# Fitting a nanobody to a helical face of an Aip3p/Bud6 domain protein

The surface covered by this nanobody was largely helical, mixing nonpolar side chains with charged ones and ending in a short acidic loop. It belonged to an Aip3p/Bud6 N-terminal domain-containing protein from Agaricineae. All structures and binding effects described here were inferred by computation rather than observed.

Target sequence: MYQSASSRSGESSPTNSTTYQNHDGYYSAAPPNVTNAVHSLLTSTKKLQQVLKLWSIEQASETDVSDLYVQIGHELNHTISAFAHYQIDVSEIHTIPAELRDVLEHCLSEEPSPEVVESFMPELRQVLYKLLKGLQSRRDVWKAAVRQQNNPYTQPLSPRSSR

Starting nanobody: QVQLVETGGGLVQAGGSLRLSCAASGRARSIAARAWFRQAPGTEREFVALIKKDGSTEYADSVKGRFVISRDNDKNMAYLQMNSLKSEDTAIYYCGASYLYSGDGGDPQGRRFYWGQGTQVTVSS

Folding the sequences together gives this model.
């Protein structure tokens, strides 16, 4: 039986969504949520380490690892796009999917065992640490740029040139 | 490590058919993706077809509807049935294997696949 859509896709149809915007009527923008994008990405990298440990004892498959790797790639692209809205270049992390794939492909080519996963874990952590540091430094730049735009001095400099 | 051996290449007239085979040995049962790539002289290796362990497939647009990829997981075999062959299908065909498949990162040249030595397919006009 048809039911009234509680989801945005239902109206998507039309305009009678239960979502509406409340605002107090000043220079409010809805910027991309960099913090949420970074959080989602880093959460998935933690899941990857857990899934590899399950793979090592044959409680997860190469397909489970692959699905998560694909999800990480998608989340990385979303994160890059979120920073791009603020004109913050994240070129340092563009290589992470390739570096991660090299480690994972070599690990999964071996017979599953805890010893195999432990032997690849230092390389994996090194790639994930590079990702973390790149994201952290860019998040700090983004937060500083947002604070500078809200500075009471109201500098006449164009916000388009923020870092 | 996995070892891959292609067979079934040869000379065929346009409009004809050919079936390529790829035997995998070593750690073959855990291969997540089996694939075929091809390389004509003076070009980069290009994707032809891929089949995942669950049987789902992807094809290059240039071969869709003419080529069929399949795999036999019990025998560690992958196959490429090539029908309605054209002169532009002339290339060395490589069997590929990967333990990790990628969606967003795409690998159109197959740089992170394990490869066989290739088998020549020549389509005469």
């Amino acid at each position: 039986m048809y039911q009234s859509a509680s989801s945005r896709s239902g109206e998507s149809s039309p305009t009678n969504s239960t979502t509406y915007q409340n605002h107090d009527g000043y220079y409010s923008a809805a910027p991309p949520n960099v913090t949420n994008a970074v959080h989602s990405l880093l959460t998935s990298t933690k899941k990857l380490q857990q899934v590899l440990k399950l793979w090592s004892i044959e409680q997860a498959s190469e397909t489970d690892v692959s699905d998560l790797y694909v999800q990480i790639g998608h989340e990385l692209n979303h994160t890059i796009s979120a920073f791009a809205h603020y004109q913050i270049d994240v070129s340092e992390i563009h290589t992470i999917p390739a570096e991660l794939r090299d480690v994972l492909e070599h690990c999964l080519s071996e017979e599953p065992s805890p010893e195999v996963v432990e032997s690849f874990m230092p390389e994996l952590r090194q790639v994930l640490y590079k990702l973390l540091k790149g994201l952290q430094s860019r998040r700090d730049v983004w937060k500083a740029a947002v604070r500078q735009q809200n500075n009471p001095y109201t500098q006449p400099l164009s916000p388009r040139s923020s870092r | 490590q996995v070892q891959l051996v292609e067979t079934g290449g040869g000379l065929v007239q346009a409009g004809g058919s050919l079936r390529l085979s790829c035997a995998a040995s070593g750690r073959a049962r855990s291969i997540a993706a089996r694939a075929w790539f091809r390389q004509a002289p003076g070009t980069e290796r290009e994707f032809v077809a891929l089949i995942k362990k669950d049987g789902s497939t992807e094809y290059a647009d240039s071969v869709k509807g003419r080529f069929v990829i399949s795999r036999d997981n019990d025998k560690n075999m992958a196959y490429l049935q090539m029908n309605s062959l054209k002169s532009e299908d002339t290339a060395i065909y490589y069997c590929g294997a990967s333990y990790l498949y990628s969606g967003d990162g795409g690998d159109p040249q197959g740089r992170r696949f394990y490869w066989g030595q290739g088998t020549q397919v020549t389509v005469s006009s």

Residues are numbered sequentially along each chain, not by an antibody scheme. Each variant was made from the best design so far, called the parent sequence, and compared with it.

## S102A and G105I

The variant carrying S102A and G105I, both in CDR3, was classified as enhancing predicted affinity. Binder Gly105 had no steady contact, whereas isoleucine packed against target Tyr69 and Val70 and made backbone hydrogen bonds to Tyr69 and Arg101. Binder Ala102 also settled against target Tyr69, which serine had only grazed. Covering this nonpolar patch probably helped, and both edits were kept.

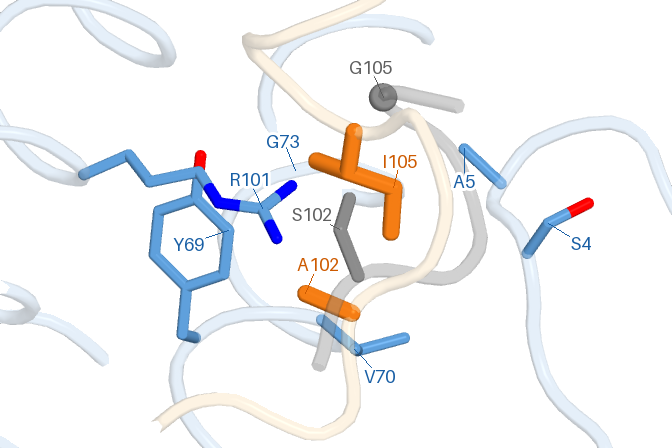
G105I and S102A near target Tyr69, Val70 and Arg101, with old side chains gray, new ones orange and target residues blue. In every panel, a dashed line is a polar contact in that particular model; the text goes by what most predictions agree on, which may be fewer bonds.

## A32L and G103F

Relative to the parent sequence, A32L with G103F improved predicted binding. In CDR1, Leu32 reached target Glu62. In CDR3, Phe103 traded glycine's backbone hydrogen bond to target Arg101 for packing against Tyr69, Val70, Gly73 and Pro97. A helical glycine leaves room for a flat ring, which may explain the fit. The pose shifted, and binder Ala102 and Ile105 lost their recent packing. Both edits were carried forward.

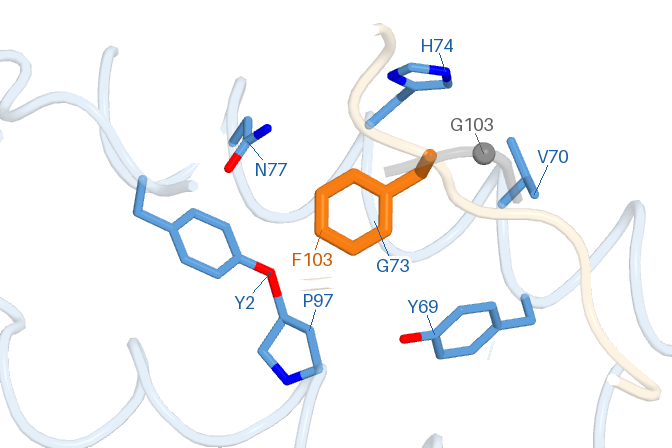
G103F near target Tyr69, Val70, Gly73 and Pro97, with the old binder laid onto the new pose.

## Y99L and F103L

Owing to Y99L and F103L, the modelled complex weakened greatly. In CDR3, Leu99 lacked tyrosine's backbone hydrogen bond to target Glu105 and its contact with Leu108, while Leu103 no longer reached target Tyr69. Branched side chains may have covered these surfaces less well than rings, though either edit could have been responsible. The parent sequence stood.

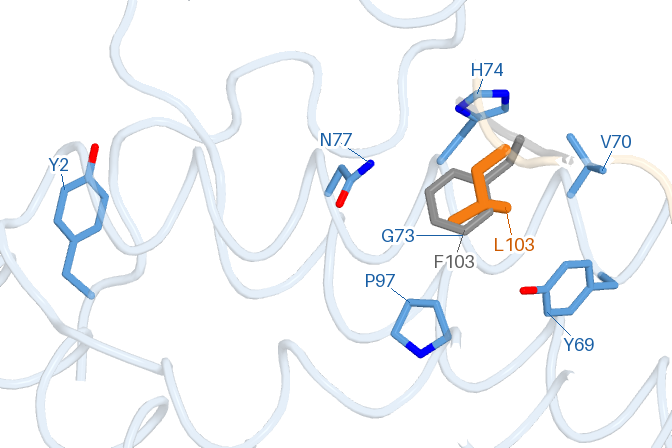
F103L beside target Tyr69, Val70, Gly73 and Pro97.

## R27L and L32M

The CDR1 pair R27L and L32M was classed as sharply reducing predicted affinity and was discarded. Binder Arg27 had formed a salt bridge with target Glu62 and a hydrogen bond to the backbone of Glu110. Leucine made neither, although it still lay along the loop. Binder Met32 touched target Glu62 and Thr63 in a shifted pose. Losing a positive charge among glutamates was a plausible cost.

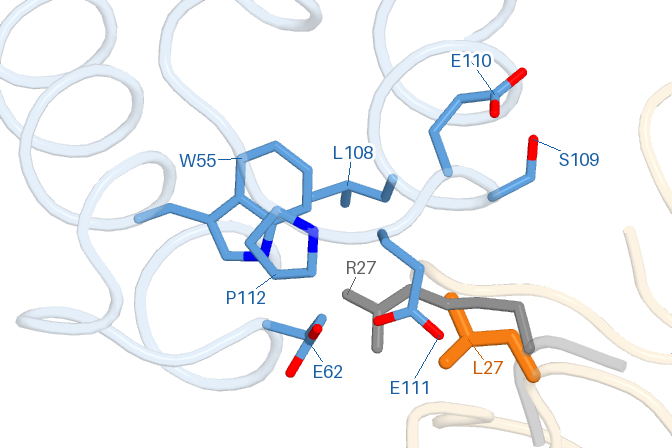
R27L among target Glu62, Ser109, Glu110 and Glu111.

## S30G, E58Y and R111W

The effect of S30G, E58Y and R111W was to improve computed binding, and all three entered the parent sequence. Gly30 in CDR1 gave up most of serine's contact with target Glu62, position 58 in CDR2 stayed off the interface, and Trp111 in CDR3 only brushed target Arg101. The pose shifted and binder Phe103 gained target His74, but the contacts offered no clear explanation.

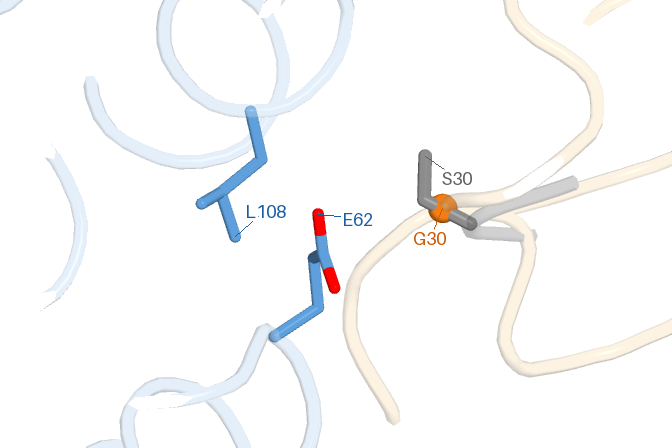
S30G with target Glu62 and Leu108.

## G30S and L32S

With G30S and L32S, the complex was predicted to become much weaker. The restored binder Ser30 hydrogen-bonded to target Glu62, but Ser32 scarcely reached target Glu62 and Thr63, against which leucine had packed. The new bond apparently could not offset the loss of leucine's bulk or glycine's backbone freedom. Neither edit was kept.

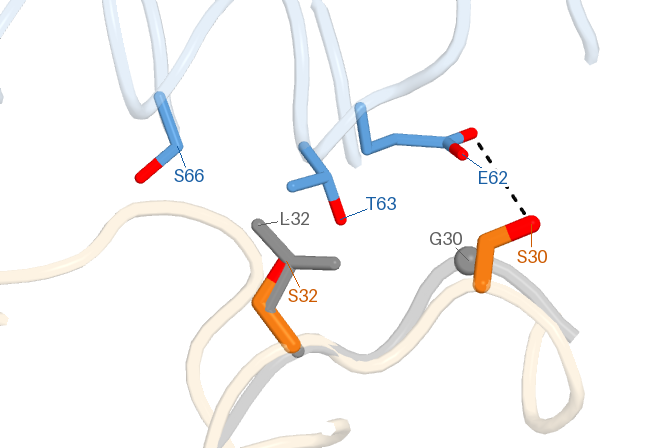
L32S and G30S beside target Glu62, Thr63 and Ser66.

## G30S and L32A

The combination of G30S and L32A was predicted to be strongly affinity-reducing and was dropped. Binder Ser30 again bonded to target Glu62, while Ala32 made no lasting contact. A short residue at binder position 32 had now fared badly whether polar or not, but both variants shared G30S, so shortening could not take the blame alone.

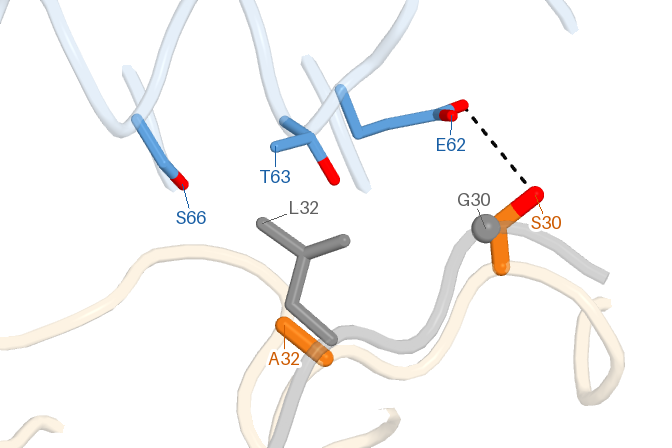
L32A and G30S beside target Glu62, Thr63 and Ser66.

## Y101R and G110S

Compared with the parent sequence, Y101R with G110S greatly reduced modelled binding. The new CDR3 arginine kept the backbone hydrogen bond to target Ser66 and added a salt bridge with Asp67 and packing against Val70. Binder Ser110 lost glycine's backbone bond to target Arg101. The contacts did not readily explain so large a decline, although replacing glycine may have strained the loop. Both edits were rejected.

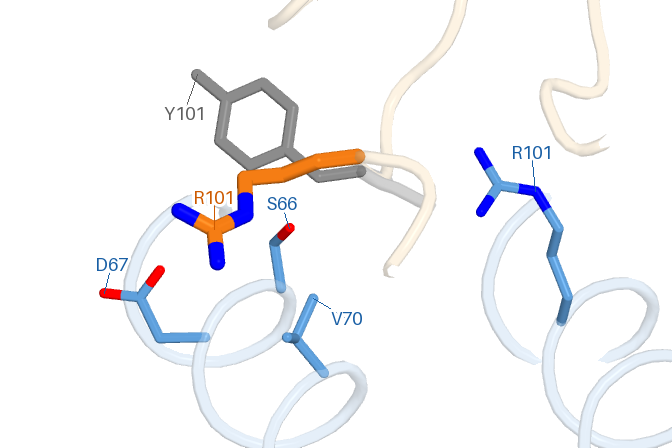
Binder edit Y101R near target Ser66, Asp67, Val70 and Arg101.

## S98L and L100Y

As a result of S98L and L100Y, the complex was expected to weaken severely, and the parent sequence was retained. In CDR3, Ser98 had hydrogen-bonded to target Glu105, and Leu100 had nestled among target Ser66, Tyr69, Arg101 and Leu104. The variant could not be placed reliably, so crowding by the larger side chains remained a conjecture.

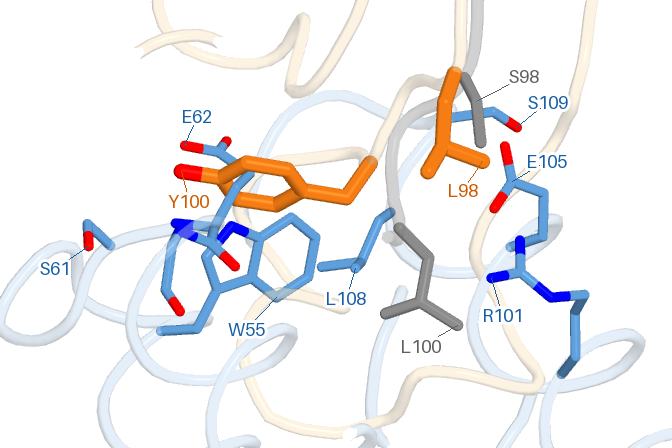
L100Y and S98L laid onto the earlier design's pose, with target Glu62, Arg101, Glu105 and Leu108.

## R27K and S98D

The R27K and S98D variant was classified as roughly neutral for predicted affinity and was not adopted. In a shifted pose, binder Lys27 paired with target Glu110 instead of Glu62, which binder Arg29 took over. Binder Asp98 formed a salt bridge with target Arg101 but sat near the like charge of Glu105, serine's former partner. Gains and losses may have cancelled.

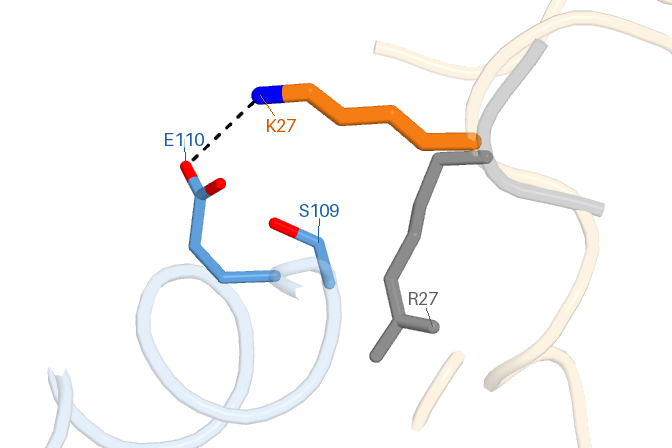
R27K near target Ser109 and Glu110, with the old binder laid onto the new pose.

## Y99N, F103D and W111F

Together, Y99N, F103D and W111F lowered predicted binding far below that of the parent sequence, which stood. Binder Asp103 hydrogen-bonded to target His74 but lost all of the ring's packing, and a carboxylate probably suited that largely nonpolar patch poorly. Binder Asn99 added hydrogen bonds to target Glu105 while losing Ser109, and binder Phe111 had no stable contact.

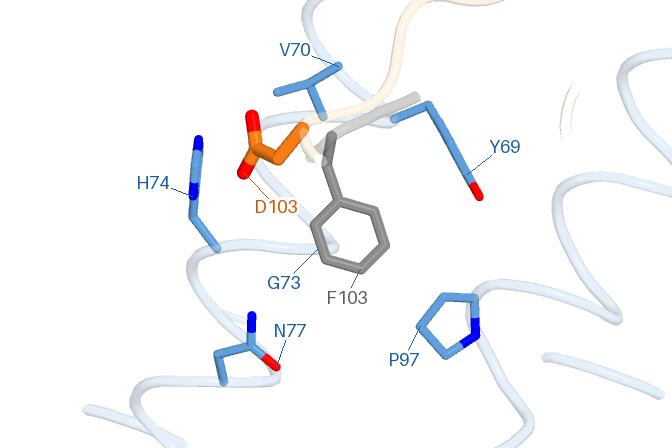
F103D facing target Tyr69, Val70, Gly73, His74 and Pro97.

## Y99W, Y101D and R112Y

Owing to Y99W, Y101D and R112Y, the computed complex weakened greatly, and none was kept. Binder Trp99 and Asp101 preserved their backbone hydrogen bonds, and Tyr112 added contacts with target Arg101 and His106. However, the pose shifted, parting binder Phe103 from target Val70 and Gly73, and binder Leu32 from target Thr63. The harm may thus have been indirect.

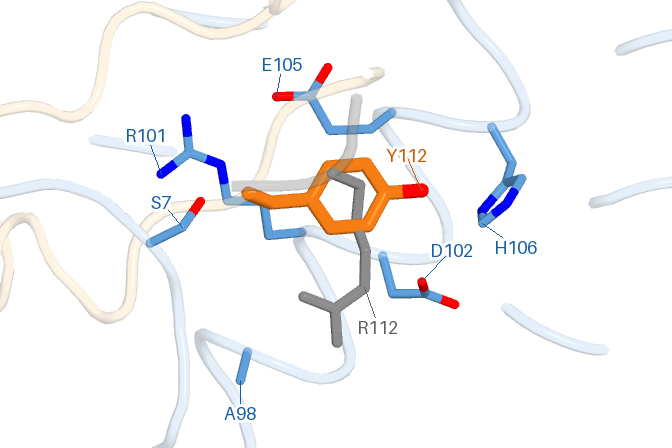
R112Y near target Arg101, Glu105 and His106.

## F103H, P108A and Y114K

The CDR3 edits F103H, P108A and Y114K were predicted to be about affinity-neutral and were not carried forward. Binder His103 packed against only target Gly73 and His74 but added a hydrogen bond to Asn77, suggesting that a polar ring could serve here. Binder Lys114 lost tyrosine's contacts with target Glu105 and Ser109, while binder position 108 remained uninvolved.

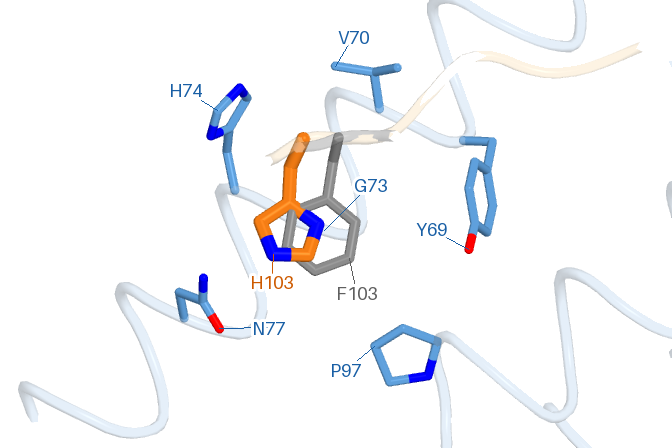
F103H beside target Gly73, His74 and Asn77.

## A102M, G106N and D107Y

A102M, G106N and D107Y did essentially nothing to predicted binding, so the parent sequence remained. These CDR3 positions had made little or no contact beforehand. After a shift in pose, Met102 only skimmed target Val70 and Arg101, binder Asn106 grazed target Thr15, and binder Tyr107 found no steady partner.

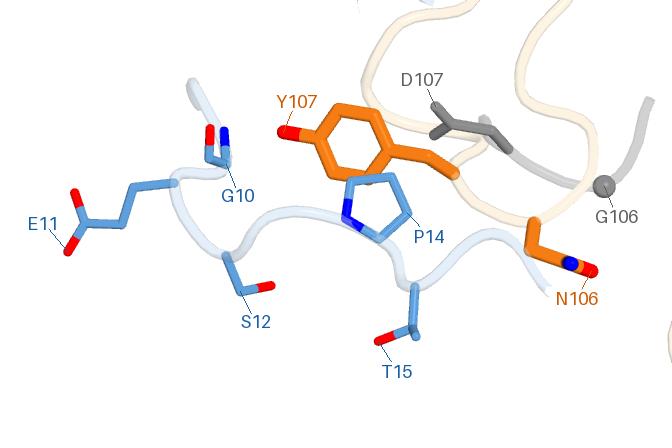
G106N and D107Y near target Pro14 and Thr15, with the old binder laid onto the new pose.

## Y59L and R112Y

With Y59L and R112Y, the modelled complex stayed about as strong as before, and neither edit was adopted. Position 59 in CDR2 lay outside the interface. Binder Tyr112 kept arginine's contact with target Glu105, adding packing against Arg101 and a hydrogen bond to His106. Its tolerance here suggested that Y99W or Y101D had caused the earlier decline.

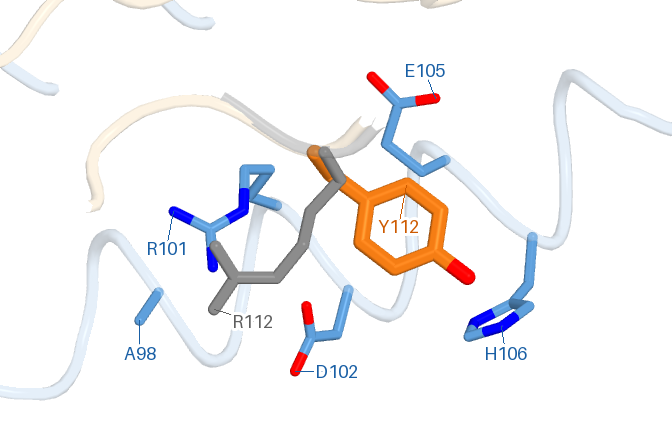
R112Y with target Ala98, Arg101, Asp102, Glu105 and His106.

## L32F and F103W

The variant with L32F and F103W was classed as greatly reducing predicted affinity and was set aside. Binder Phe32 lost leucine's hold on target Glu62 and Thr63. Binder Trp103 left the patch around target Gly73 for Ser6 and Arg8, near the target's N terminus. Either side chain may have been too large for its site.

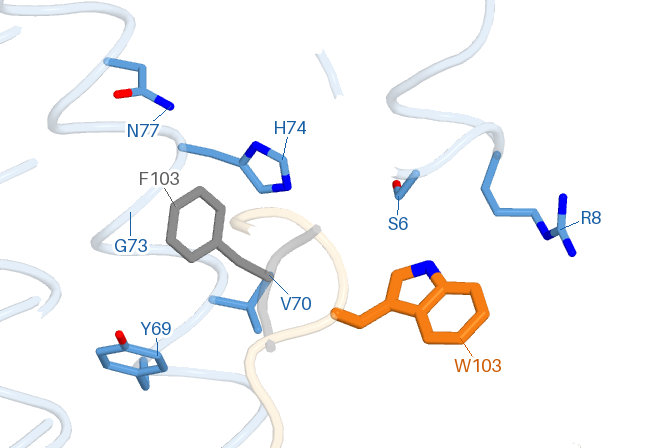
F103W with target Ser6, Arg8, Tyr69, Gly73 and His74.

## R27H, L100W and G106R

Relative to the parent sequence, R27H, L100W and G106R reduced expected binding severely and were rejected. No dependable model of the complex emerged. Histidine, usually uncharged, may have failed to replace binder Arg27 against target Glu62, and tryptophan may have overfilled the site of binder Leu100. Binder Gly106 had no steady contact to lose.

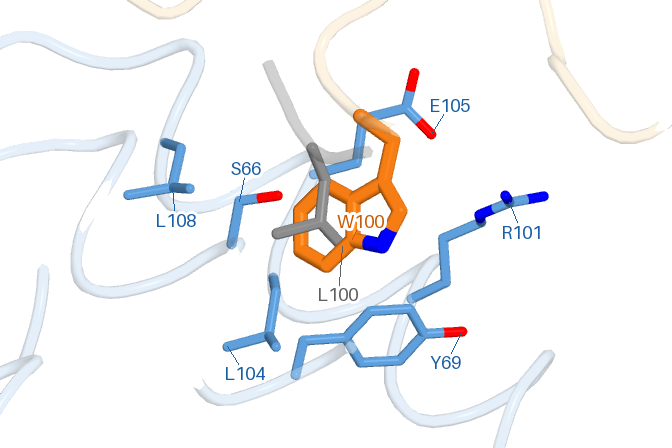
L100W among target Ser66, Tyr69, Arg101 and Leu104.

## The design with S30G, A32L, E58Y, S102A, G103F, G105I and R111W

The best design overall was the fifth variant: QVQLVETGGGLVQAGGSLRLSCAASGRARGILARAWFRQAPGTEREFVALIKKDGSTYYADSVKGRFVISRDNDKNMAYLQMNSLKSEDTAIYYCGASYLYAFDIGDPQGWRFYWGQGTQVTVSS

Its seven accumulated edits gave far better predicted binding than the start, with a confidently modelled interface.

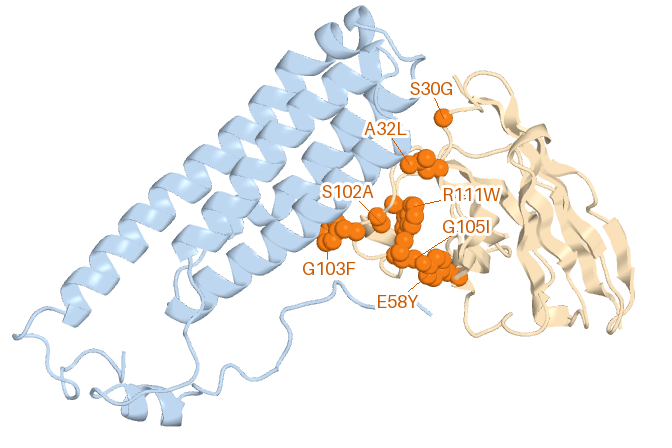
The final complex, with the target pale blue, the binder pale orange and side chains that differ from the start as orange spheres.

## What this target wants from a binder

The predictions favored a CDR3 core in which Ser98 and the backbones of Tyr99 and Leu100 hydrogen-bonded to target Glu105. Binder Tyr99 lay against target Leu108 and Ser109, and binder Leu100 fitted among target Ser66, Tyr69, Arg101 and Leu104. Binder position 103 did best with a single aromatic ring over target Gly73: phenylalanine, with histidine apparently tolerated. In CDR1, they favored a positive side chain at position 27 beside the target's acidic loop, and leucine at 32 together with glycine at 30.

Because edits always came in groups, the cautions for individual positions are inferences. Predicted binding fell sharply in variants that enlarged binder Leu100, replaced Tyr99 or Tyr101, removed the charge at 27, exchanged Leu32, placed serine instead of glycine at 30 or 110, or put leucine, aspartate or tryptophan at 103. Extra polar contacts alone did not ensure a gain, and the predictions favored side chains matched in size and charge to the surface beneath them.